# Mutating a nanobody against a Sporomusa DUF1638 protein

The starting design was a 121-residue nanobody (VHH), modelled against a largely helical face of a DUF1638 domain-containing protein from Sporomusa.

Target sequence, possibly one domain of the protein: MKVCFLGCGIFQLELDKVIAEFEQEQLFDCEFSTVYLPLRVHVDLKKLQEKLIEALTAVQADKVILLFGEKCHPLFYEFLQGYELVRLQGANCWEIFLGELLPDGQARNPKTFYMTSSWLVRWREFFDPGWGVDDVAMRQAFAFYDTIVLVDTGVCDITDEAVLEFFEYAQVPIEIEAGDLTLFKNNMMAAVREALGAN

Starting nanobody: DVQLQESGGGSVQAGGSLTLSCTASGLDLGRYNTGWYRQAPGKERELIATINPRGDTIYKDSVQGRFIITRDNTGDNTKSTVTLQMNRLKPEDTAVYYCNTVNLRYAFSTWGQGTRVTVSS

Modelled complex:
Amino acid sequence: MKVCFLGCGIFQLELDKVIAEFEQEQLFDCEFSTVYLPLRVHVDLKKLQEKLIEALTAVQADKVILLFGEKCHPLFYEFLQGYELVRLQGANCWEIFLGELLPDGQARNPKTFYMTSSWLVRWREFFDPGWGVDDVAMRQAFAFYDTIVLVDTGVCDITDEAVLEFFEYAQVPIEIEAGDLTLFKNNMMAAVREALGAN
Amino acid sequence: DVQLQESGGGSVQAGGSLTLSCTASGLDLGRYNTGWYRQAPGKERELIATINPRGDTIYKDSVQGRFIITRDNTGDNTKSTVTLQMNRLKPEDTAVYYCNTVNLRYAFSTWGQGTRVTVSS
């Protein structure tokens, strides 16, 4: 049985590591593949719908796990109707990594913008020229937030230079927190079990 | 559908005024940064005014004092209207005007189709 993870490339470093662990530990009796869409496709709603449908039509797998948060496109429910897909738990990309709630069960602050180390390494792919939006407008969007929390998932280097460059772009204070892949791996394992199980 | 619709474009003599409107369906009030851009013939699209969810505004120097961006949150908060009041128009303001929204939480943006403004000398 072939199980394909298909969606946003922001997950690539973390997911490649998790898939390697699944294979090394022989946790699942299936063959894994991945199809990553460019990050710049994610942020343009028309392009995302077009490219995702193209990828879903071309994919050669028995089961497909969709690598997008539930609300990353407001019309996912409509245009994905008719595709047999396994969905991840989380409304957006950072919830898929970190969970909706804080570890102690409290709600996250709505004025906090979360990102992972992968986001920091690849932020220019999202914002320049990915969004097609002027830097002043982007800073105005970031100005809604009081704090950016950068969660170090351990899969890539976080350098002071990269943090400073992003701070100069966003103009919001950045706090770095240690994290891990436990919630993300558990989310991926649940999705694989669903893909392999009876529906 | 998430759709942005611009309206209010047209032709006006130099010194005149126009009001552009941007409406959206399927978007939550207060979660979007909205900007007005314009593209003159042969030029790149440029940001001229923006308003964030807090109501803060920024203007390009060439329109500051003449253009006013506002958001109407009266009544049903799910049907926000963003307007651009354009006063003392100049022939250099002739362009197609676009509105854009940005949602950082879900990492997307969307554009309207544009409305044409022509300012005769």
């Amino acid at each position: 049985m072939k199980v394909c993870f298909l969606g946003c490339g922001i997950f690539q470093l973390e997911l490649d590591k998790v898939i390697a662990e699944f294979e090394q530990e022989q946790l699942f009796d299936c063959e894994f593949s991945t199809v990553y869409l460019p990050l710049r496709v994610h942020v343009d709603l028309k392009k995302l719908q077009e490219k995702l449908i193209e990828a879903l039509t071309a994919v050669q797998a028995d089961k497909v796990i969709l690598l997008f948060g539930e609300k990353c496109h407001p019309l996912f429910y409509e245009f994905l109707q008719g595709y047999e897909l396994v969905r991840l738990q989380g409304a957006n990309c950072w919830e898929i990594f970190l969970g909706e709630l804080l570890p102690d069960g409290q709600a996250r602050n709505p004025k906090t913008f979360y990102m992972t180390s992968s986001w920091l390494v690849r932020w220019r792919e999202f914002f320049d020229p990915g969004w097609g939006v002027d830097d002043v407008a982007m800073r105005q969007a970031f100005a809604f937030y009081d704090t950016i929390v950068l969660v170090d998932t351990g899969v890539c280097d976080i350098t002071d230079e990269a943090v400073l460059e992003f701070f100069e772009y966003a103009q919001v204070p950045i706090e770095i927190e240690a994290g891990d892949l436990t919630l993300f791996k558990n989310n991926m394992m649940a999705a694989v079990r669903e893909a392999l199980g009876a529906n | 559908d998430v759709q942005l619709q611009e309206s209010g474009g047209g032709s006006v003599q130099a010194g005149g005024s126009l009001t552009l409107s941007c409406t959206a369906s399927g978007l939550d009030l207060g979660r979007y940064n909205t900007g007005w851009y314009r593209q003159a013939p042969g030029k790149e699209r440029e940001l001229i005014a923006t308003i964030n969810p807090r109501g803060d505004t920024i203007y390009k120097d060439s329109v500051q004092g003449r253009f006013i961006i506002t958001r109407d949150n009266t009544g049903d908060n799910t049907k926000s209207t963003v307007t651009l009041q354009m006063n003392r128009l100049k022939p250099e303001d002739t362009a197609v005007y676009y509105c854009n929204t940005v949602n950082l939480r879900y990492a997307f943006s969307t554009w309207g189709q544009g409305t044409r403004v022509t300012v005769s000398s």

Numbering runs sequentially along each chain, without an antibody numbering scheme. The nanobody's CDR1, CDR2 and framework residues Y37 and L47 lay along target residues 134 to 146. CDR3 reached from target F113 and F142, past N92, to V43, L45 and P74.

All structures and binding outcomes here came from computation, and none was measured in an experiment. Each trial was compared with the working design, the best one up to that point.

## Trial 1: T to R at position 50, L to R at position 104

Binder T50 rested on target Q140, and binder L104 sat among target F113, A141, F142 and Y145. With both replaced, computed binding went down sharply, and no reliable pose emerged. Burying a charge in that hydrophobic pocket was plausibly costly, though either arginine could have been responsible.

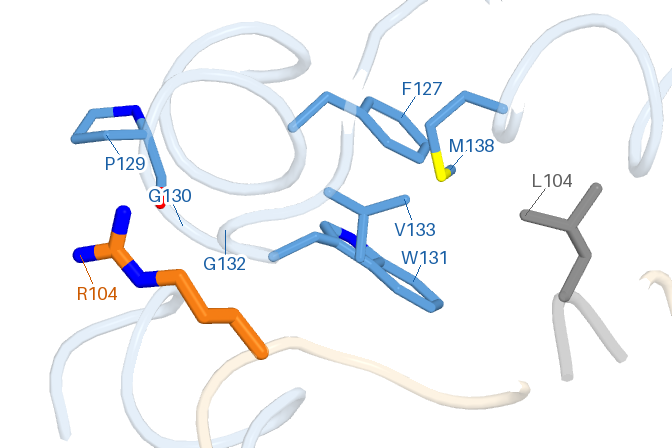
L to R at position 104 on the earlier pose, near target F127, W131 and M138, with the old side chain gray, the new one orange and target residues blue. Dashes in these pictures mark polar contacts in a single prediction; the text goes by what most predictions agree on, which may be fewer bonds.

## Trial 2: N to H at position 52, P to F at position 53

In CDR2, N52 lay against target Q140 and hydrogen-bonded to its backbone, while P53 touched target F144. The pair was predicted to weaken binding greatly. The variant could not be placed with confidence, perhaps because the rings crowded the helix or the loop needed proline's rigidity.

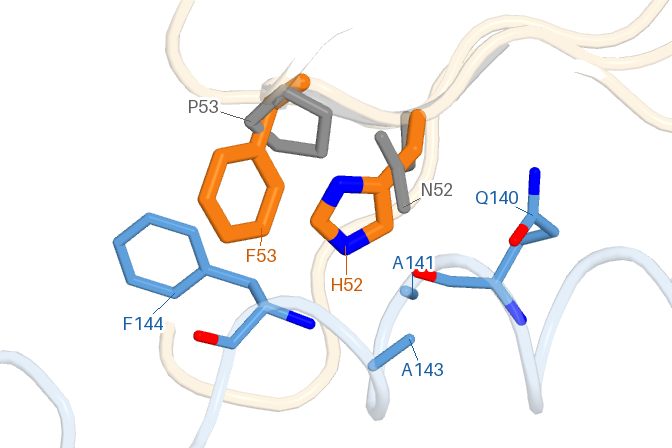
N to H at position 52 and P to F at position 53 on the earlier pose, beside target Q140 and F144.

## Trial 3: N to Y at position 33, N to M at position 52

Binder N33 hydrogen-bonded to the backbone of target A137 and touched Q140 and A141; binder N52 bonded to the Q140 backbone. Predicted binding was strongly reduced.

Y33 gained a hydrogen bond to Q140, but both original backbone bonds disappeared, as did the contacts of binder Y37 and L47 with target D134. The larger side chains may have shifted the nanobody along the helix.

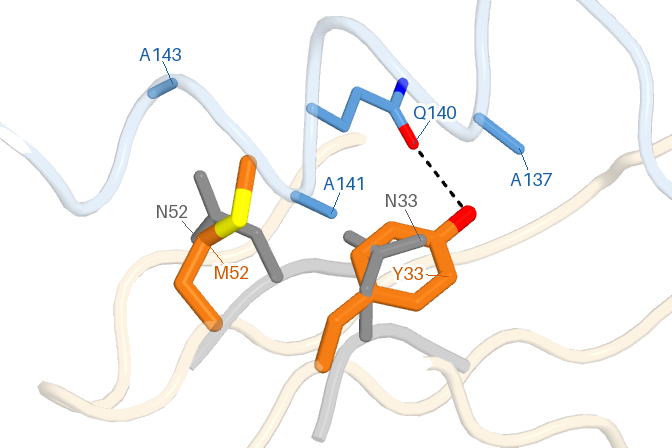
N to Y at position 33 and N to M at position 52, with target A137, Q140 and A141.

## Trial 4: N to W at position 52, A to V at position 107

Binder N52 and A107 made hydrogen bonds to target Q140 and H42 respectively, A107 through its own backbone. This variant was expected to be a much weaker binder and had no dependable pose. Tryptophan was the bigger steric change, but the pairing left the cause unresolved.

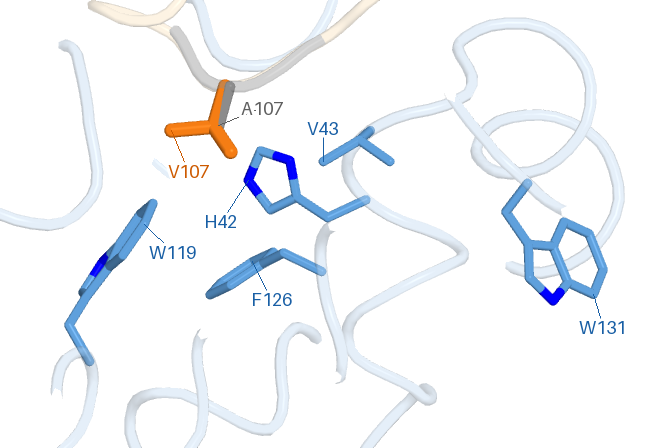
A to V at position 107, near target H42, W119 and F126.

## Trial 5: T to Y at position 50, S to Y at position 109

Binder T50 touched target Q140. Binder S109 lay on target W131 and shared a backbone-to-backbone hydrogen bond with V43. The predicted effect was strongly negative, and the docking became uncertain. One or both sites may have lacked room for a ring.

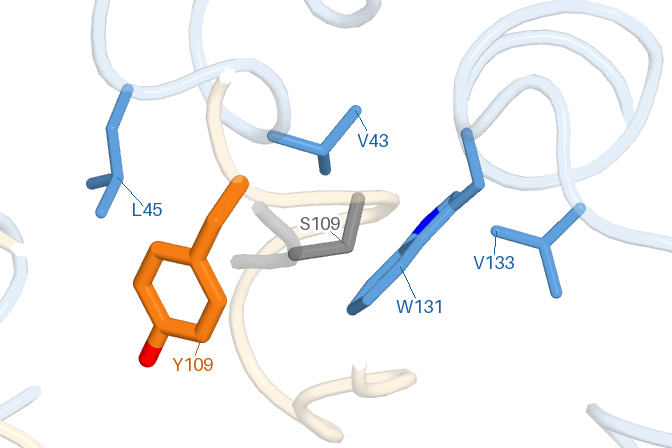
S to Y at position 109 on the earlier pose, near target V43, W131 and V133.

## Trial 6: S to N at position 109

Here binder S109, the partner of target V43 and W131, was mutated alone. Predicted binding was essentially unchanged, so the starting design stayed in place. N109 kept those contacts, added a side-chain bond to the V43 backbone and reached V133. The extra bond may only have repaid the cost of stripping water from the amide.

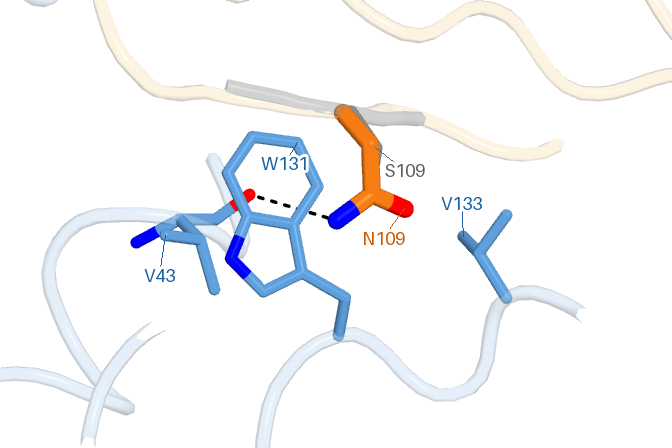
S to N at position 109, with target V43, W131 and V133.

## Trial 7: F to E at position 108

The ring of binder F108 covered target L45 and P74. Computed binding fell steeply with glutamate there.

E108 only grazed target W131, and neighbouring contacts went too, including binder R105 with target N92 and binder Y106 with target K71. A carboxylate suits a nonpolar patch poorly, and the ring had probably helped position the loop.

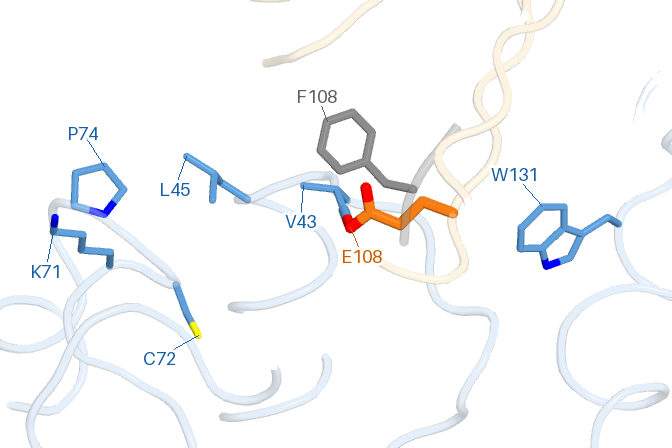
F to E at position 108, near target L45, P74 and W131.

## Trial 8: F to Y at position 108, S to N at position 109

Binder F108 sat on target L45 and P74, and binder S109 met V43 and W131. Predicted binding was improved, and both mutations entered the working design.

Y108 covered V43 as well as L45 and P74, while N109 bonded to the backbones of V43 and W131. Since N109 alone had been neutral, the tyrosine probably mattered more, alone or in combination. It preserved the ring, although no hydrogen bond from its hydroxyl explained the gain.

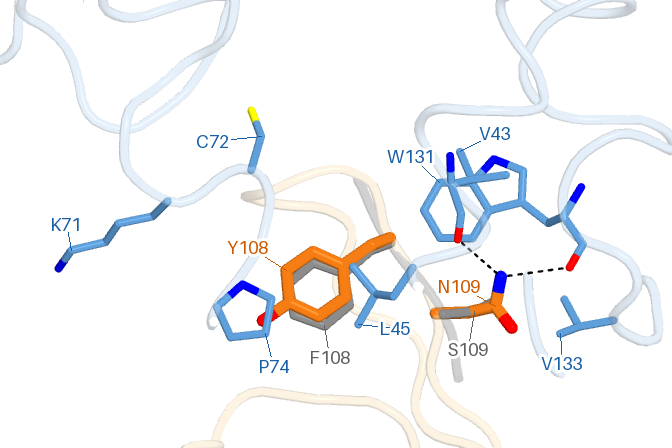
F to Y at position 108 and S to N at position 109, with target V43, L45, P74 and W131.

## Trial 9: T to D at position 50, R to E at position 105

Binder T50 touched target Q140. Binder R105 formed a salt bridge with target E95 and used its backbone to bond to N92. The variant was expected to be a stronger binder and became the working design.

D50 hydrogen-bonded to Q140 and touched A137. E105 kept the N92 bond without the salt bridge, and several binder contacts with target W131 dropped away. A short acceptor beside Q140 could explain the gain, but neither mutation was tested alone.

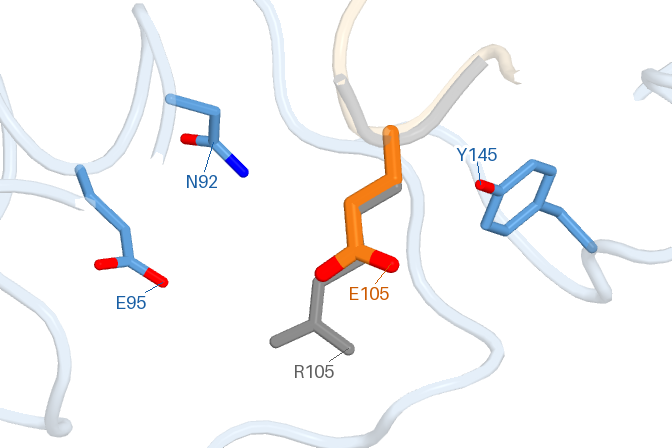
R to E at position 105, near target N92, E95 and Y145.

## Trial 10: A to I at position 107

In the working design, A107 touched target W119 and bonded through its backbone to H42. Computed binding went up, and isoleucine was carried forward.

I107 retained the bond and nestled against H42, F113 and F126, likely filling aromatic-lined space that a methyl group could not. In hindsight, this pointed to tryptophan rather than valine as the problem in trial 4.

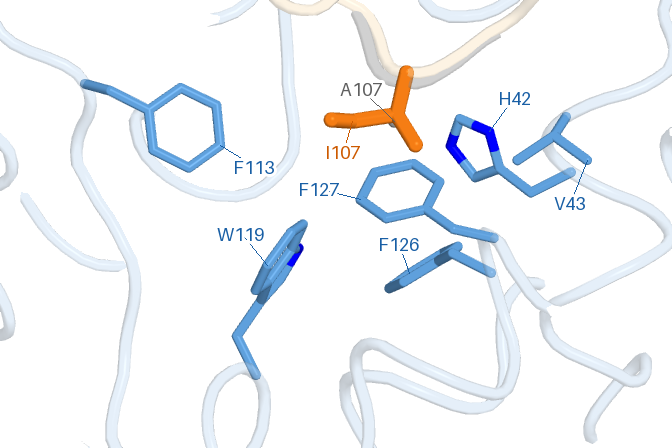
A to I at position 107, among target H42, F113, W119 and F126.

## Trial 11: N to S at position 109

Binder N109 bonded to target V43 through both backbone and side chain, and touched W131 and V133. Restoring serine left predicted binding about the same, and N109 was retained. S109 kept the backbone bond and the W131 contact, which were apparently enough.

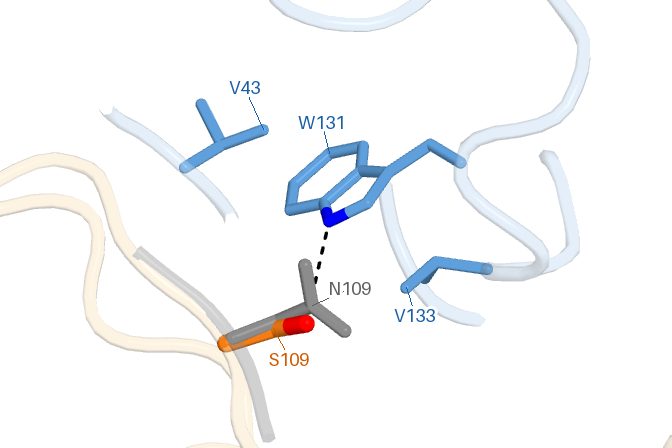
N to S at position 109, with target V43, W131 and V133.

## Trial 12: E to L at position 105, Y to W at position 106

The backbone of binder E105 bonded to target N92, and binder Y106 lay against K71, A91 and N92. Together the mutations were predicted to weaken binding severely.

The pose changed. L105 entered the pocket around target F127, F142 and Y145 that binder L104 had occupied, while W106 merely brushed H42. A second leucine may have competed for that pocket, though the tryptophan could also have displaced the loop.

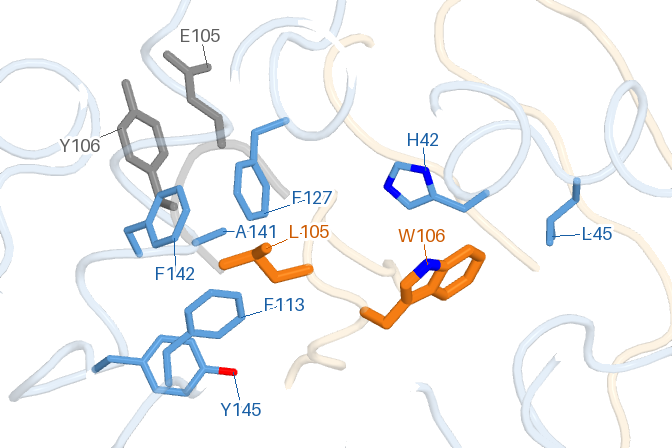
E to L at position 105 and Y to W at position 106, with the old binder laid onto the new pose near target H42, F127 and F142.

## Trial 13: Y to G at position 106, N to S at position 109

Binder Y106 touched target K71, A91 and N92, while binder N109 met V43, W131 and V133. Predicted binding was reduced.

G106 made only glancing contacts, and the bond from binder E105 to target N92 vanished. Serine had been neutral in trial 11, so the likely cause was glycine, which removed the ring and made the backbone more flexible.

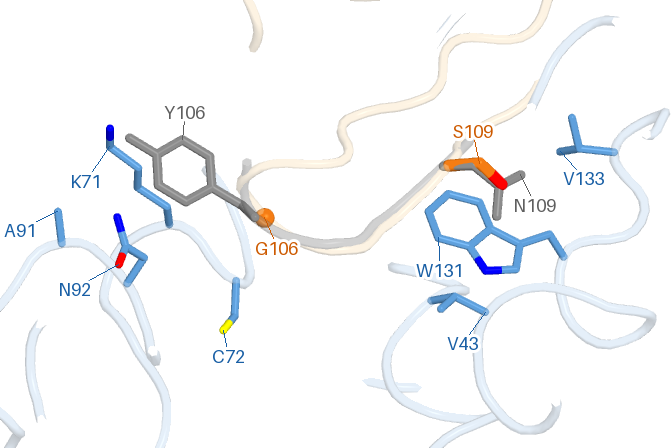
Y to G at position 106 and N to S at position 109, with target K71, N92, V43 and W131.

## Trial 14: I to L at position 51

Binder I51 made only marginal contact with target Q140. The predicted effect was neutral, and the mutation was not kept. L51 was equally peripheral, consistent with a conservative swap in a side chain hardly involved in the interface.

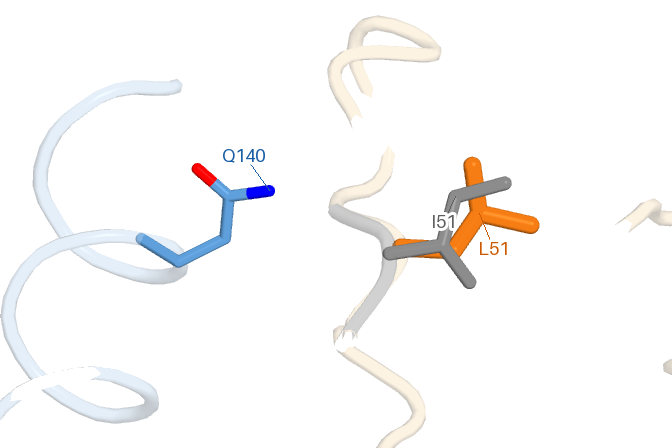
I to L at position 51, near target Q140.

## Trial 15: G to K at position 26, N to S at position 33

Binder G26 skimmed target P74. Binder N33 now bonded to the backbones of A137 and A141 and touched Q140. Computed binding hardly moved, and the working design stood.

K26 reached target L75 and formed a salt bridge with E78, while S33 held only A141. A gain and a loss may have cancelled, or both may have been minor.

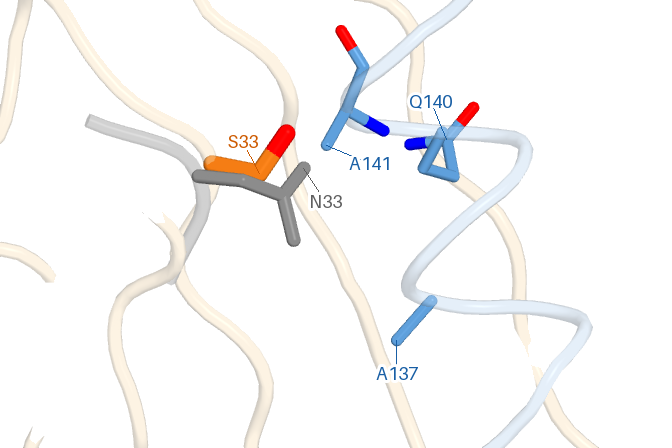
N to S at position 33, with target A137, Q140 and A141.

## Trial 16: N to F at position 52, Y to F at position 108

Binder N52 bonded to the target Q140 backbone, and binder Y108 covered V43, L45, C72 and P74. The result was expected to be a far weaker binder.

F52 lay on A141, A143 and F144 instead, F108 kept only L45, and binder N33 and Y37 lost their bonds to target A137 and D134. Phenylalanine at 108 had supported the starting pose, so position 52 was the stronger suspect.

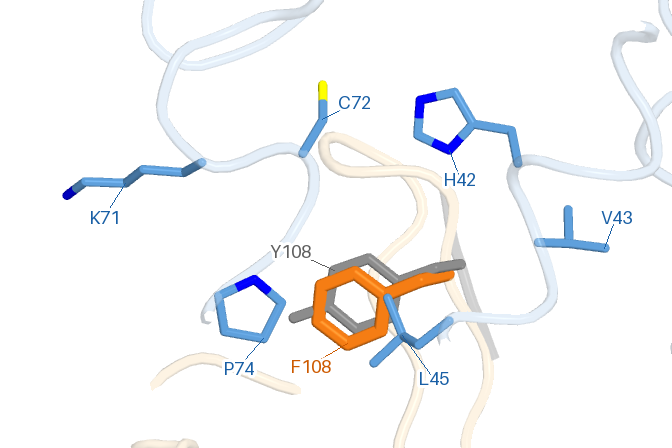
Y to F at position 108, near target V43, L45, C72 and P74.

## Trial 17: N to K at position 52

This time binder N52, with its bond to the target Q140 backbone, was replaced alone. The predicted effect was large and negative.

K52 found no stable partner, and binder R54 lost its bonds to the backbones of target A143 and F144. The compact amide probably seated CDR2 on the helix, which would fit the poor predictions for the paired H, M, W and F variants too.

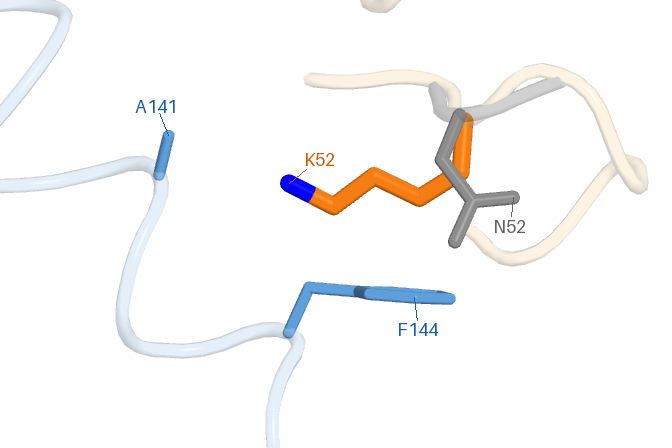
N to K at position 52, with the old binder laid onto the new pose near target A141 and F144.

## Trial 18: Y to R at position 108

Binder Y108 spanned target V43, L45, C72 and P74. With arginine, predicted binding was reduced.

R108 kept L45 and bonded to the C72 backbone, but binder V2 lost target L45, P74 and L75. Arginine's long aliphatic stem may have replaced part of the ring's packing, which could explain a milder drop than glutamate caused in the starting design.

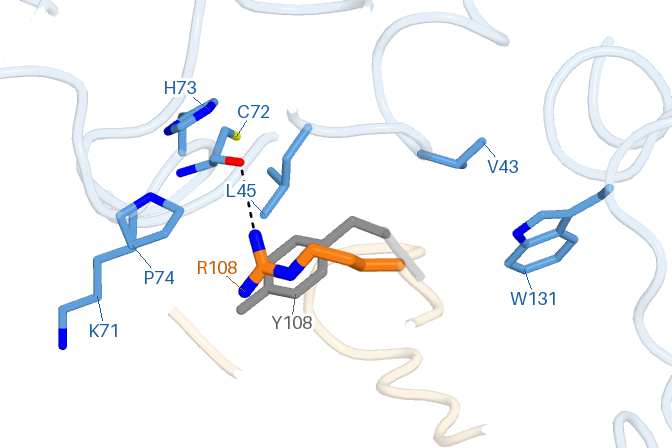
Y to R at position 108, near target L45, C72 and P74.

## The final design

The best design came from trial 10. It carried T to D at position 50, R to E at position 105, A to I at position 107, F to Y at position 108 and S to N at position 109. Its interface was confidently modelled, and predicted binding was much improved over the start.

Final nanobody: DVQLQESGGGSVQAGGSLTLSCTASGLDLGRYNTGWYRQAPGKERELIADINPRGDTIYKDSVQGRFIITRDNTGDNTKSTVTLQMNRLKPEDTAVYYCNTVNLEYIYNTWGQGTRVTVSS

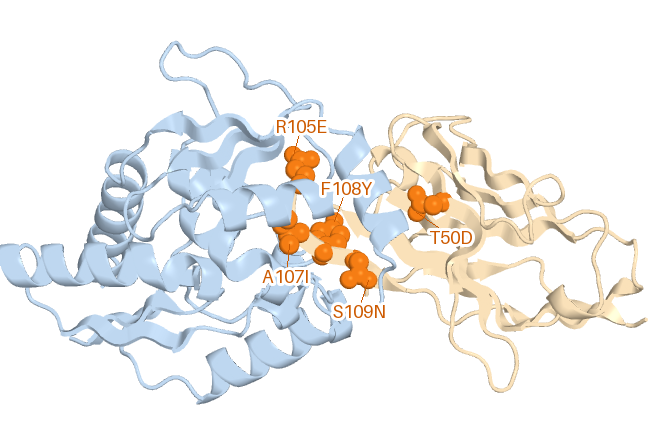
The whole final complex, with the target pale blue, the binder pale orange and the side chains that differ from the start as orange spheres.

## What this target wants from a binder

Along the target helix around Q140, the predictions favored compact polar side chains: asparagine at binder position 52 above all, asparagine or possibly serine at 33, and aspartate at 50, whose gain came together with glutamate at 105.

In CDR3 they favored hydrophobic packing: isoleucine at 107 against target F113 and F126, and tyrosines at 106 against K71 and N92 and at 108 over L45 and P74. Leucine at 104 filled the F142 and Y145 pocket, though it was never mutated alone. Serine and asparagine served equally at 109, both keeping the backbone bond to target V43.

The predictions argued against replacing N52, charging position 108 or putting glycine at 106. Bulky residues at 33, 50, 53 or 109, arginine at 104, and leucine at 105 with tryptophan at 106 also fared poorly, but only in pairs, so those warnings were less certain.